The target is a subunit of the KEOPS complex.

Target sequence: MRAAVTMVEVETEMAWVGDLAKAEALLSAIEGHDSADIELVTECDGEQAGIRIIVKGNDLREVREQVDSLLAALASAEAEYDSNN

Starting minibinder: NEEEEEEERITIRMAFTPTDSKGEPPRLSVSLSIKEKKEKHHKKKKKKIKISQEEAQEKASELVKKFSYKLEKGTGMLEILREAAKELFKILQ

Predicted structure:
Amino acid sequence: MRAAVTMVEVETEMAWVGDLAKAEALLSAIEGHDSADIELVTECDGEQAGIRIIVKGNDLREVREQVDSLLAALASAEAEYDSNN
Amino acid sequence: NEEEEEEERITIRMAFTPTDSKGEPPRLSVSLSIKEKKEKHHKKKKKKIKISQEEAQEKASELVKKFSYKLEKGTGMLEILREAAKELFKILQ
């Protein structure tokens, strides 16, 4: 009957795979981002790792800003890591 | 009583998978899914998402081509993901 509730469920999933040391540096760079669910998955040999980052929200603008903030931090950490390794 | 509130639920799932542990070159993979709740009767009001699932998939494919090109230029993989995400969110506005 009353259906004026406009809900936008936004879910963004991002994935990255690389060596474990780089993954740890990337995770360190986003420790303060409480708006995202972050999973670290390591390979059985302990040398490779995957990172899954999930950002959910019901406001497209907020999710966009959260994703951009996360990716900016990750991109900066990647550049710094690659520069030093 | 079983006529619950109708809500529009748009789920956007972006998945960027750098090329993996198999030694392949990096690839950008983008998928965009818009899950609309089964709408009952909103024959007039505009939605927050203005494009269909099919249009969203077409736009995502265009983004894959565009940003795959940047991988060849040596741009950092996460910076490419950031740019791709910005473009995807623009599509949804």

All structures here are computed, and every effect on binding is a judgement from how a model rates the interface, not a measurement.

## Design 1: E8K+K48E+F89Y

We begin with three binder residues. Glu8 makes a backbone hydrogen bond to target Met7, Lys48 rests against target Thr6 and Val8, and Phe89 covers target Leu60, Val63, Arg64 and Val67.

Predicted affinity holds level, so the starting design remains our incumbent, the one to beat. Lys8 extends the backbone pairing, while Glu48 lets go. Tyr89 trades the two valine contacts for a hydrogen bond to target Thr12. Gains and losses may cancel.

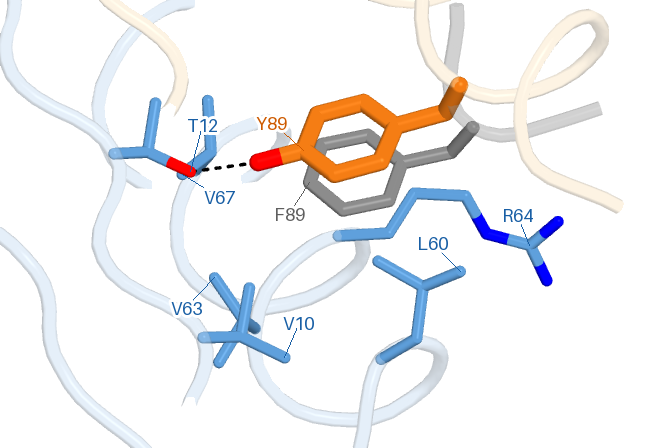
F89Y near target Thr12, Leu60 and Arg64, with the old side chain gray, the new one orange and target residues blue. The close-ups each come from a single predicted structure, whose polar contacts are dashed; only those that persist from model to model count as bonds in the text.

## Design 2: E8F+K86G

Binder Glu8, paired with target Met7, changes again, along with Lys86, which only grazes target Asp68.

The modelled interface is about as good as before, and we keep the incumbent. Phe8 leans on target Thr6 and bonds through its backbone to Met7 and Glu9, while Gly86 makes no lasting contact. Backbone pairing probably explains why position 8 accepts such different side chains.

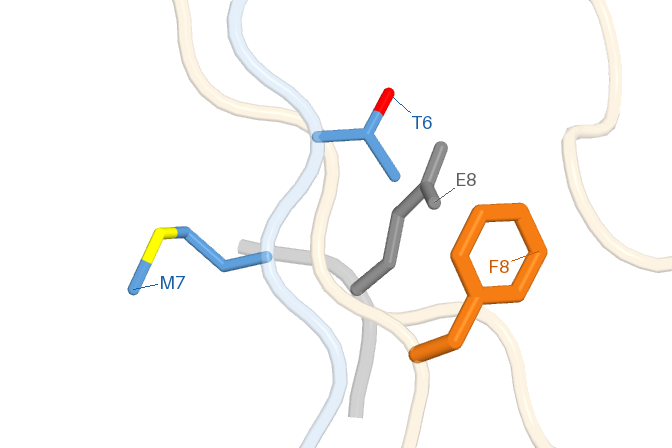
E8F beside target Thr6 and Met7, with the old binder laid onto the new pose.

## Design 3: E3N+I10V+K86E

Binder Glu3 is free of the target, Ile10 touches target Val8 and pairs with Glu9, and Lys86 brushes target Asp68.

Again, predicted affinity hardly moves. Val10 pairs with target Glu9 and Glu11. Glu86 forms a salt bridge with target Arg64 but sits near the negative Asp68, so repulsion may offset attraction. Nothing carries forward.

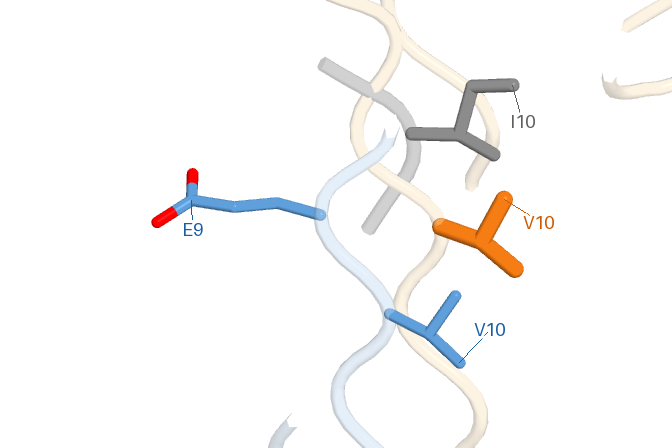
I10V next to target Glu9 and Val10.

## Design 4: E79M+L81E

Both positions lie in the binder's second helix. Glu79 lightly touches target Ala75 and Glu78, and Leu81 lightly touches target Ala15 and Leu71.

Predicted affinity decreases sharply, and we discard the pair. The binder cannot be placed reliably, so there are no new contacts to read. Putting a charge into the nonpolar surroundings of position 81 is a plausible cause, though Met79 may contribute.

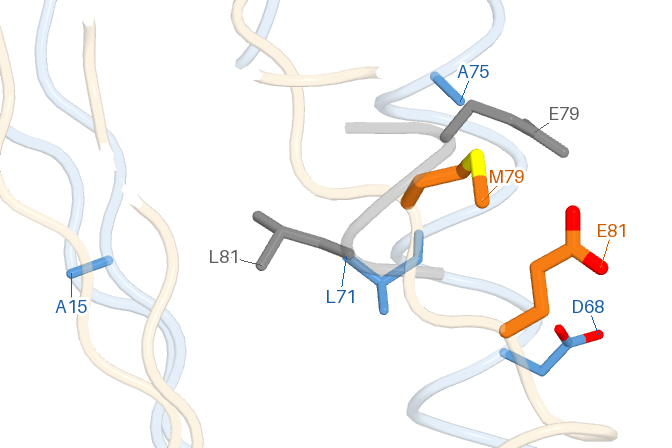
L81E and E79M near target Ala15, Leu71 and Ala75, with the variant laid onto the earlier design's pose.

## Design 5: L81F+A85K

Binder Leu81 skims target Ala15 and Leu71, and one helical turn away, Ala85 skims target Val67 and Leu71.

The modelled interface deteriorates badly, leaving no trustworthy pose, and the incumbent stays. A rigid ring may crowd this spot, or lysine may be too long and charged for it. Even light contacts can mark tight spaces.

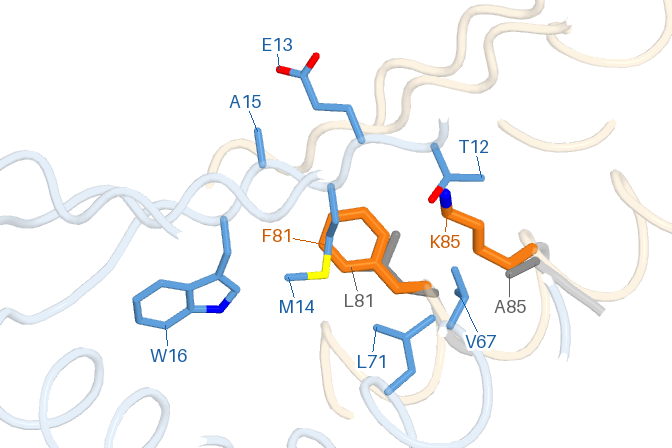
A85K and L81F near target Ala15, Val67 and Leu71.

## Design 6: R82Q+Q93L

Binder Arg82 forms a salt bridge with target Asp68 and lies against Leu71 and Ala72. The terminal Gln93 just reaches target Leu60 and Arg64.

Predicted affinity is essentially unchanged, as is the incumbent. Gln82 loses the bridge but keeps the packing, while Leu93 settles against target Leu60, Arg61 and Arg64. Either the bridge matters little or the added packing compensates.

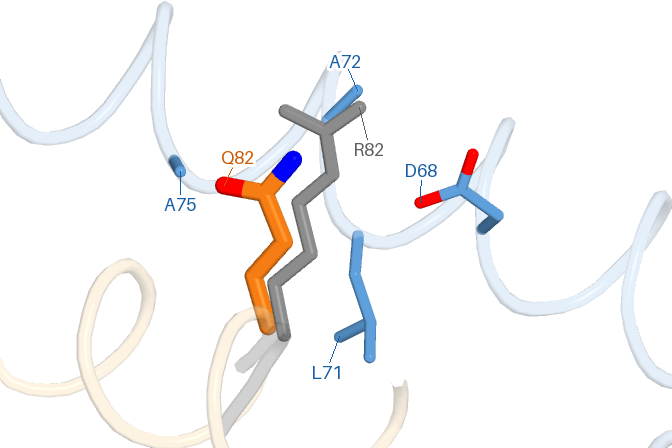
R82Q facing target Asp68, Leu71 and Ala72.

## Design 7: L78I+F89R

Binder Leu78 nestles among target Trp16, Leu26, Leu74, Ala75 and Glu78. Phe89 covers the patch around target Val63 and Val67.

We see a large decrease in predicted affinity, with no dependable pose, and drop both mutations. Arginine would bring charge onto a greasy patch beside target Arg64, and isoleucine's branching near the backbone suits helices less well than leucine's shape. Either could be responsible.

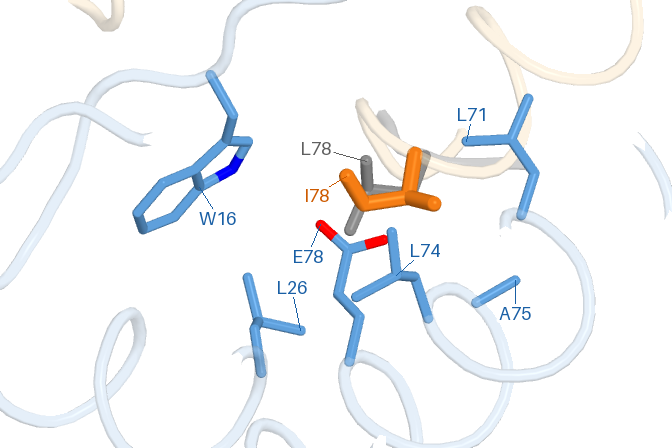
L78I among target Trp16, Leu26, Leu74 and Ala75.

## Design 8: F16I+L78F+K90D

Binder Phe16 pairs with target Ala15, Leu78 occupies the pocket by target Trp16 and Leu26, and Lys90 has no stable partner.

Predicted affinity increases greatly, and this becomes the incumbent. Ile16 keeps the backbone bond, Phe78 touches the same pocket residues, and Asp90 gains a salt bridge with target Arg64. Strand-friendly isoleucine, a fuller pocket and complementary charge could each help, but we cannot separate them here.

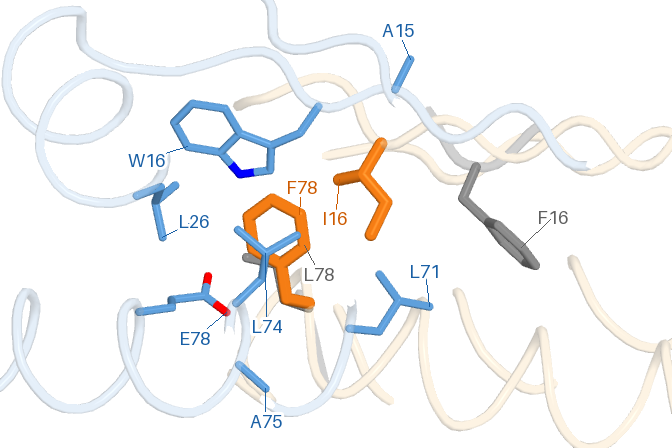
L78F and F16I near target Ala15, Trp16, Leu26 and Leu74.

## Design 9: I16Y+F89H

Binder Ile16 bonds to the backbone of target Ala15, and Phe89 spans target Leu60, Val63, Arg64 and Val67.

This time the modelled interface deteriorates, so neither mutation stays. Tyr16 preserves the pairing. His89 bonds to target Thr12 and loses both valines, and binder Gln93 loses a hydrogen bond to target Arg64. Tyr89 made the same trade without an overall penalty, so histidine's smaller, more polar ring, or the change at 16, may be the difference.

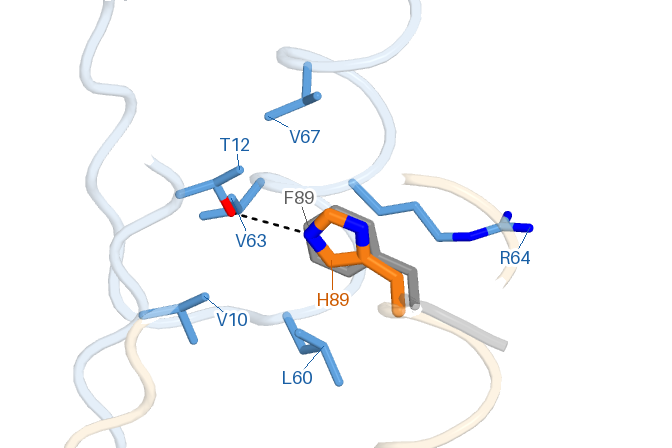
F89H near target Thr12, Leu60 and Arg64.

## Design 10: E5K+F78L+E79D

Binder Glu5 grazes target Ala4, Val5 and Met7. Phe78 fills the pocket by target Trp16, and Glu79 brushes target Ala75 and Glu78.

There is no clear change in predicted affinity, and the incumbent holds. Lys5 rests on target Met7, Asp79 remains peripheral, and Leu78 retains the pocket contacts. Since leucine can return here, Phe78 alone probably does not explain design 8's gain.

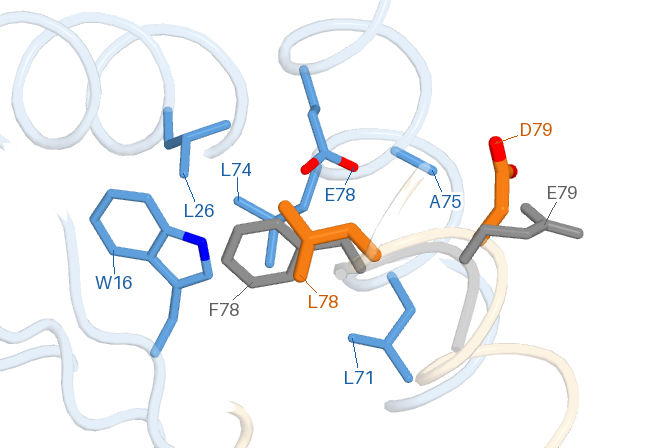
F78L and E79D near target Trp16, Leu74, Ala75 and Glu78.

## Design 11: E2R+I16E+L81M

Binder Glu2 has no steady partner, Ile16 pairs with target Ala15, and Leu81 now presses on target Leu71.

The modelled interface comes out about even, so we retain the incumbent. The pose shifts, however: Glu16 disengages, binder residues 8 and 10 lose pairing, and binder Arg27 and Ser29 pair with target Val17 and Ala15. Met81 touches target Met14 and Leu71, suggesting that a flexible, nonpolar chain fits, at least in this pose.

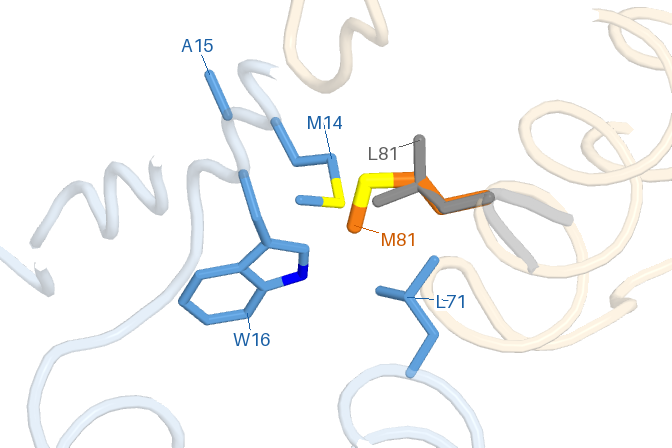
L81M beside target Met14 and Leu71.

## Design 12: R13W+F89L+Q93N

Binder Arg13 forms a salt bridge with target Glu13, and Phe89 covers its hydrophobic patch. Gln93 touches target Leu60 and hydrogen-bonds to Arg64.

Predicted affinity decreases, and the set is rejected. Trp13 still packs against target Glu13 but cannot pair charges, Leu89 keeps only target Arg64, and the shorter Asn93 hardly reaches the target. All three give something up, so the cost may be shared.

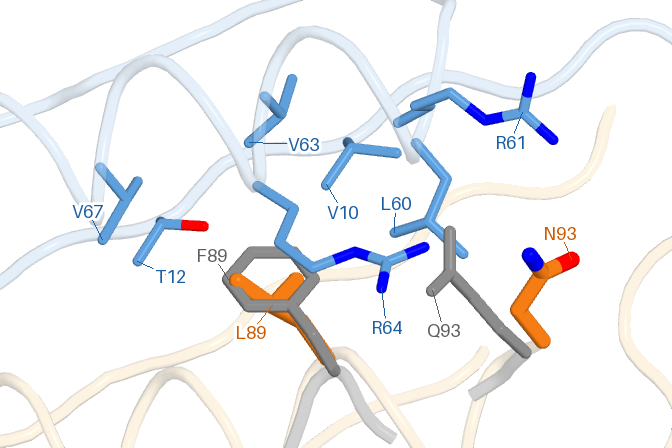
F89L and Q93N near target Leu60, Val63, Arg64 and Val67.

## Design 13: E5T+R9Y+H41W

Binder Glu5 skims the target's N-terminal stretch, Arg9 forms a salt bridge with target Glu9, and His41 makes no steady contact.

With predicted affinity about the same, the incumbent stands. Thr5 grazes target Val5, Trp41 stays unengaged, and Tyr9 packs against target Glu9 without the bridge, which therefore seems dispensable.

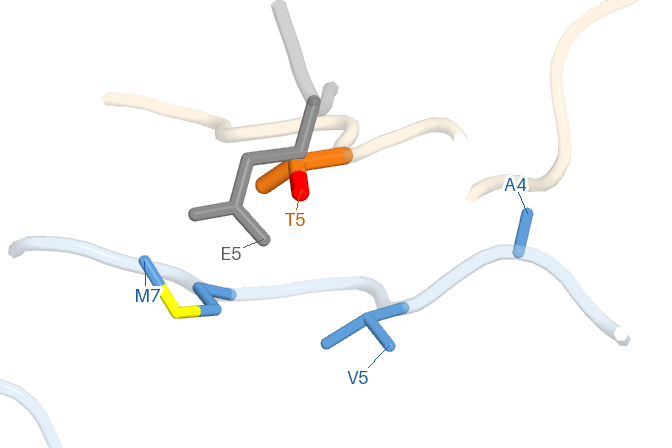
E5T near target Ala4, Val5 and Met7.

## Design 14: E6V+E8A+E39R

Binder Glu6 pairs with target Met7, Glu8 pairs with target Met7 and Glu9, and Glu39 has no stable contact.

The modelled interface improves, giving us a new incumbent. Val6 exchanges its backbone bond for packing on target Glu9, Ala8 keeps its pairing, and Arg39 remains free. Removing three negative charges may ease repulsion from this acidic target, though no single mutation is isolated.

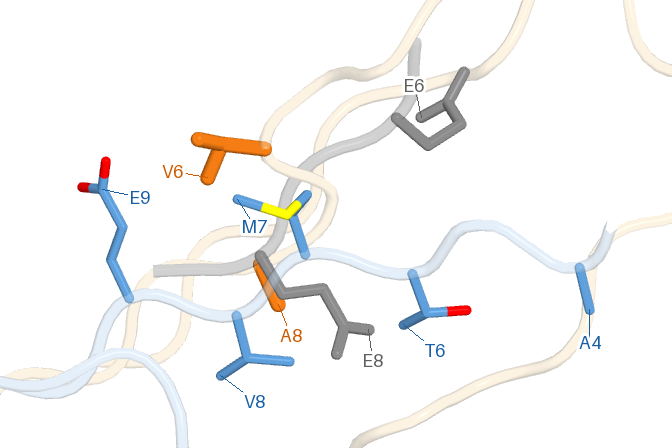
E8A and E6V along target Thr6, Met7, Val8 and Glu9.

## Design 15: T17E+G76P

Binder Thr17 ends the first strand without a lasting contact, and Gly76, just before the second helix, grazes target Glu78.

Predicted affinity increases, and both mutations join the incumbent. Glu17 now lies against target Val17, perhaps extending the strand interface. Pro76 contacts no more than glycine did, so any benefit from it might come from stiffening the loop.

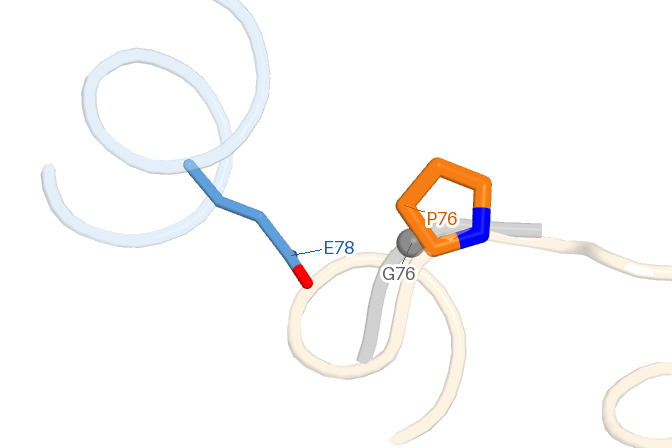
G76P beside target Glu78.

## Design 16: E7V+M14F

Binder Glu7 rests on target Met7. Binder Met14 pairs with target Glu13 and Ala15 and packs against the target's own Met14.

Here the modelled interface deteriorates, and the incumbent stays. Val7 touches target Thr6 and pairs with Met7, and Phe14 adds target Thr12, while the binder's Ala15 loses its packing on target Ala15. These contacts do not clearly explain the decrease.

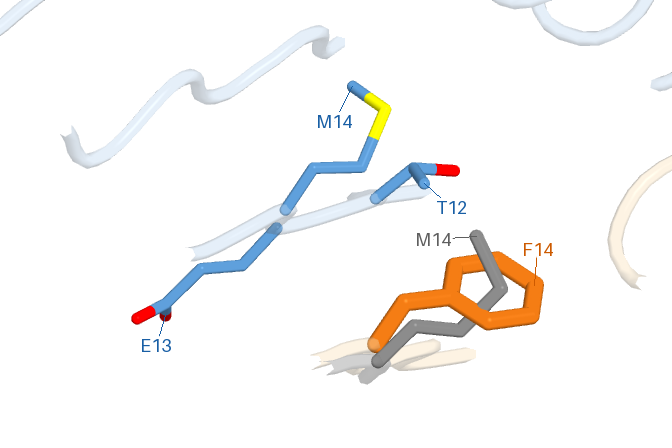
M14F against target Thr12, Glu13 and Met14.

## What the predictions favor

The best overall is design 15, with far higher predicted affinity than the start and a confidently modelled interface. It carries E6V+E8A+F16I+T17E+E39R+G76P+L78F+K90D.

Final sequence: NEEEEVEARITIRMAIEPTDSKGEPPRLSVSLSIKEKKRKHHKKKKKKIKISQEEAQEKASELVKKFSYKLEKGTPMFEILREAAKELFDILQ

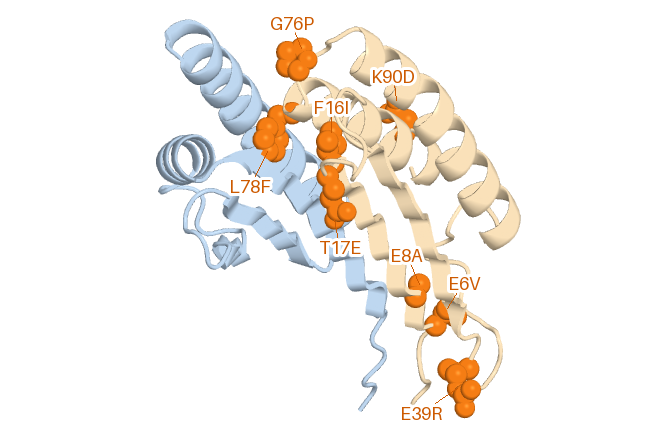
The whole final complex, with the target pale blue, the binder pale orange and side chains that differ from the start as orange spheres.

The predictions favor a binder with two contact surfaces. The first is a strand, roughly binder positions 7 to 17, paired with target Met7 through Val17. Backbone bonds carry much of it, and positions 8 and 9 accept varied side chains. The best design keeps Arg13 and Met14, with Ile16 and Glu17 at the far end and fewer acidic residues near the beginning.

The second is a helix with a hydrophobic face. On the binder, the predictions favor leucine or phenylalanine at 78 for the target's Trp16 pocket, leucine or perhaps methionine at 81, a small residue at 85, and a large aromatic ring at 89 over target Leu60, Val63 and Val67. At the rim, binder Asp90 and Gln93 complement target Arg64, while the bridge from binder Arg82 to target Asp68 looks replaceable.

They argue against charge at binder positions 81, 85 or 89, extra bulk around 81 and 85, and smaller side chains at 89. Because every mutation came with others, these preferences remain inferences.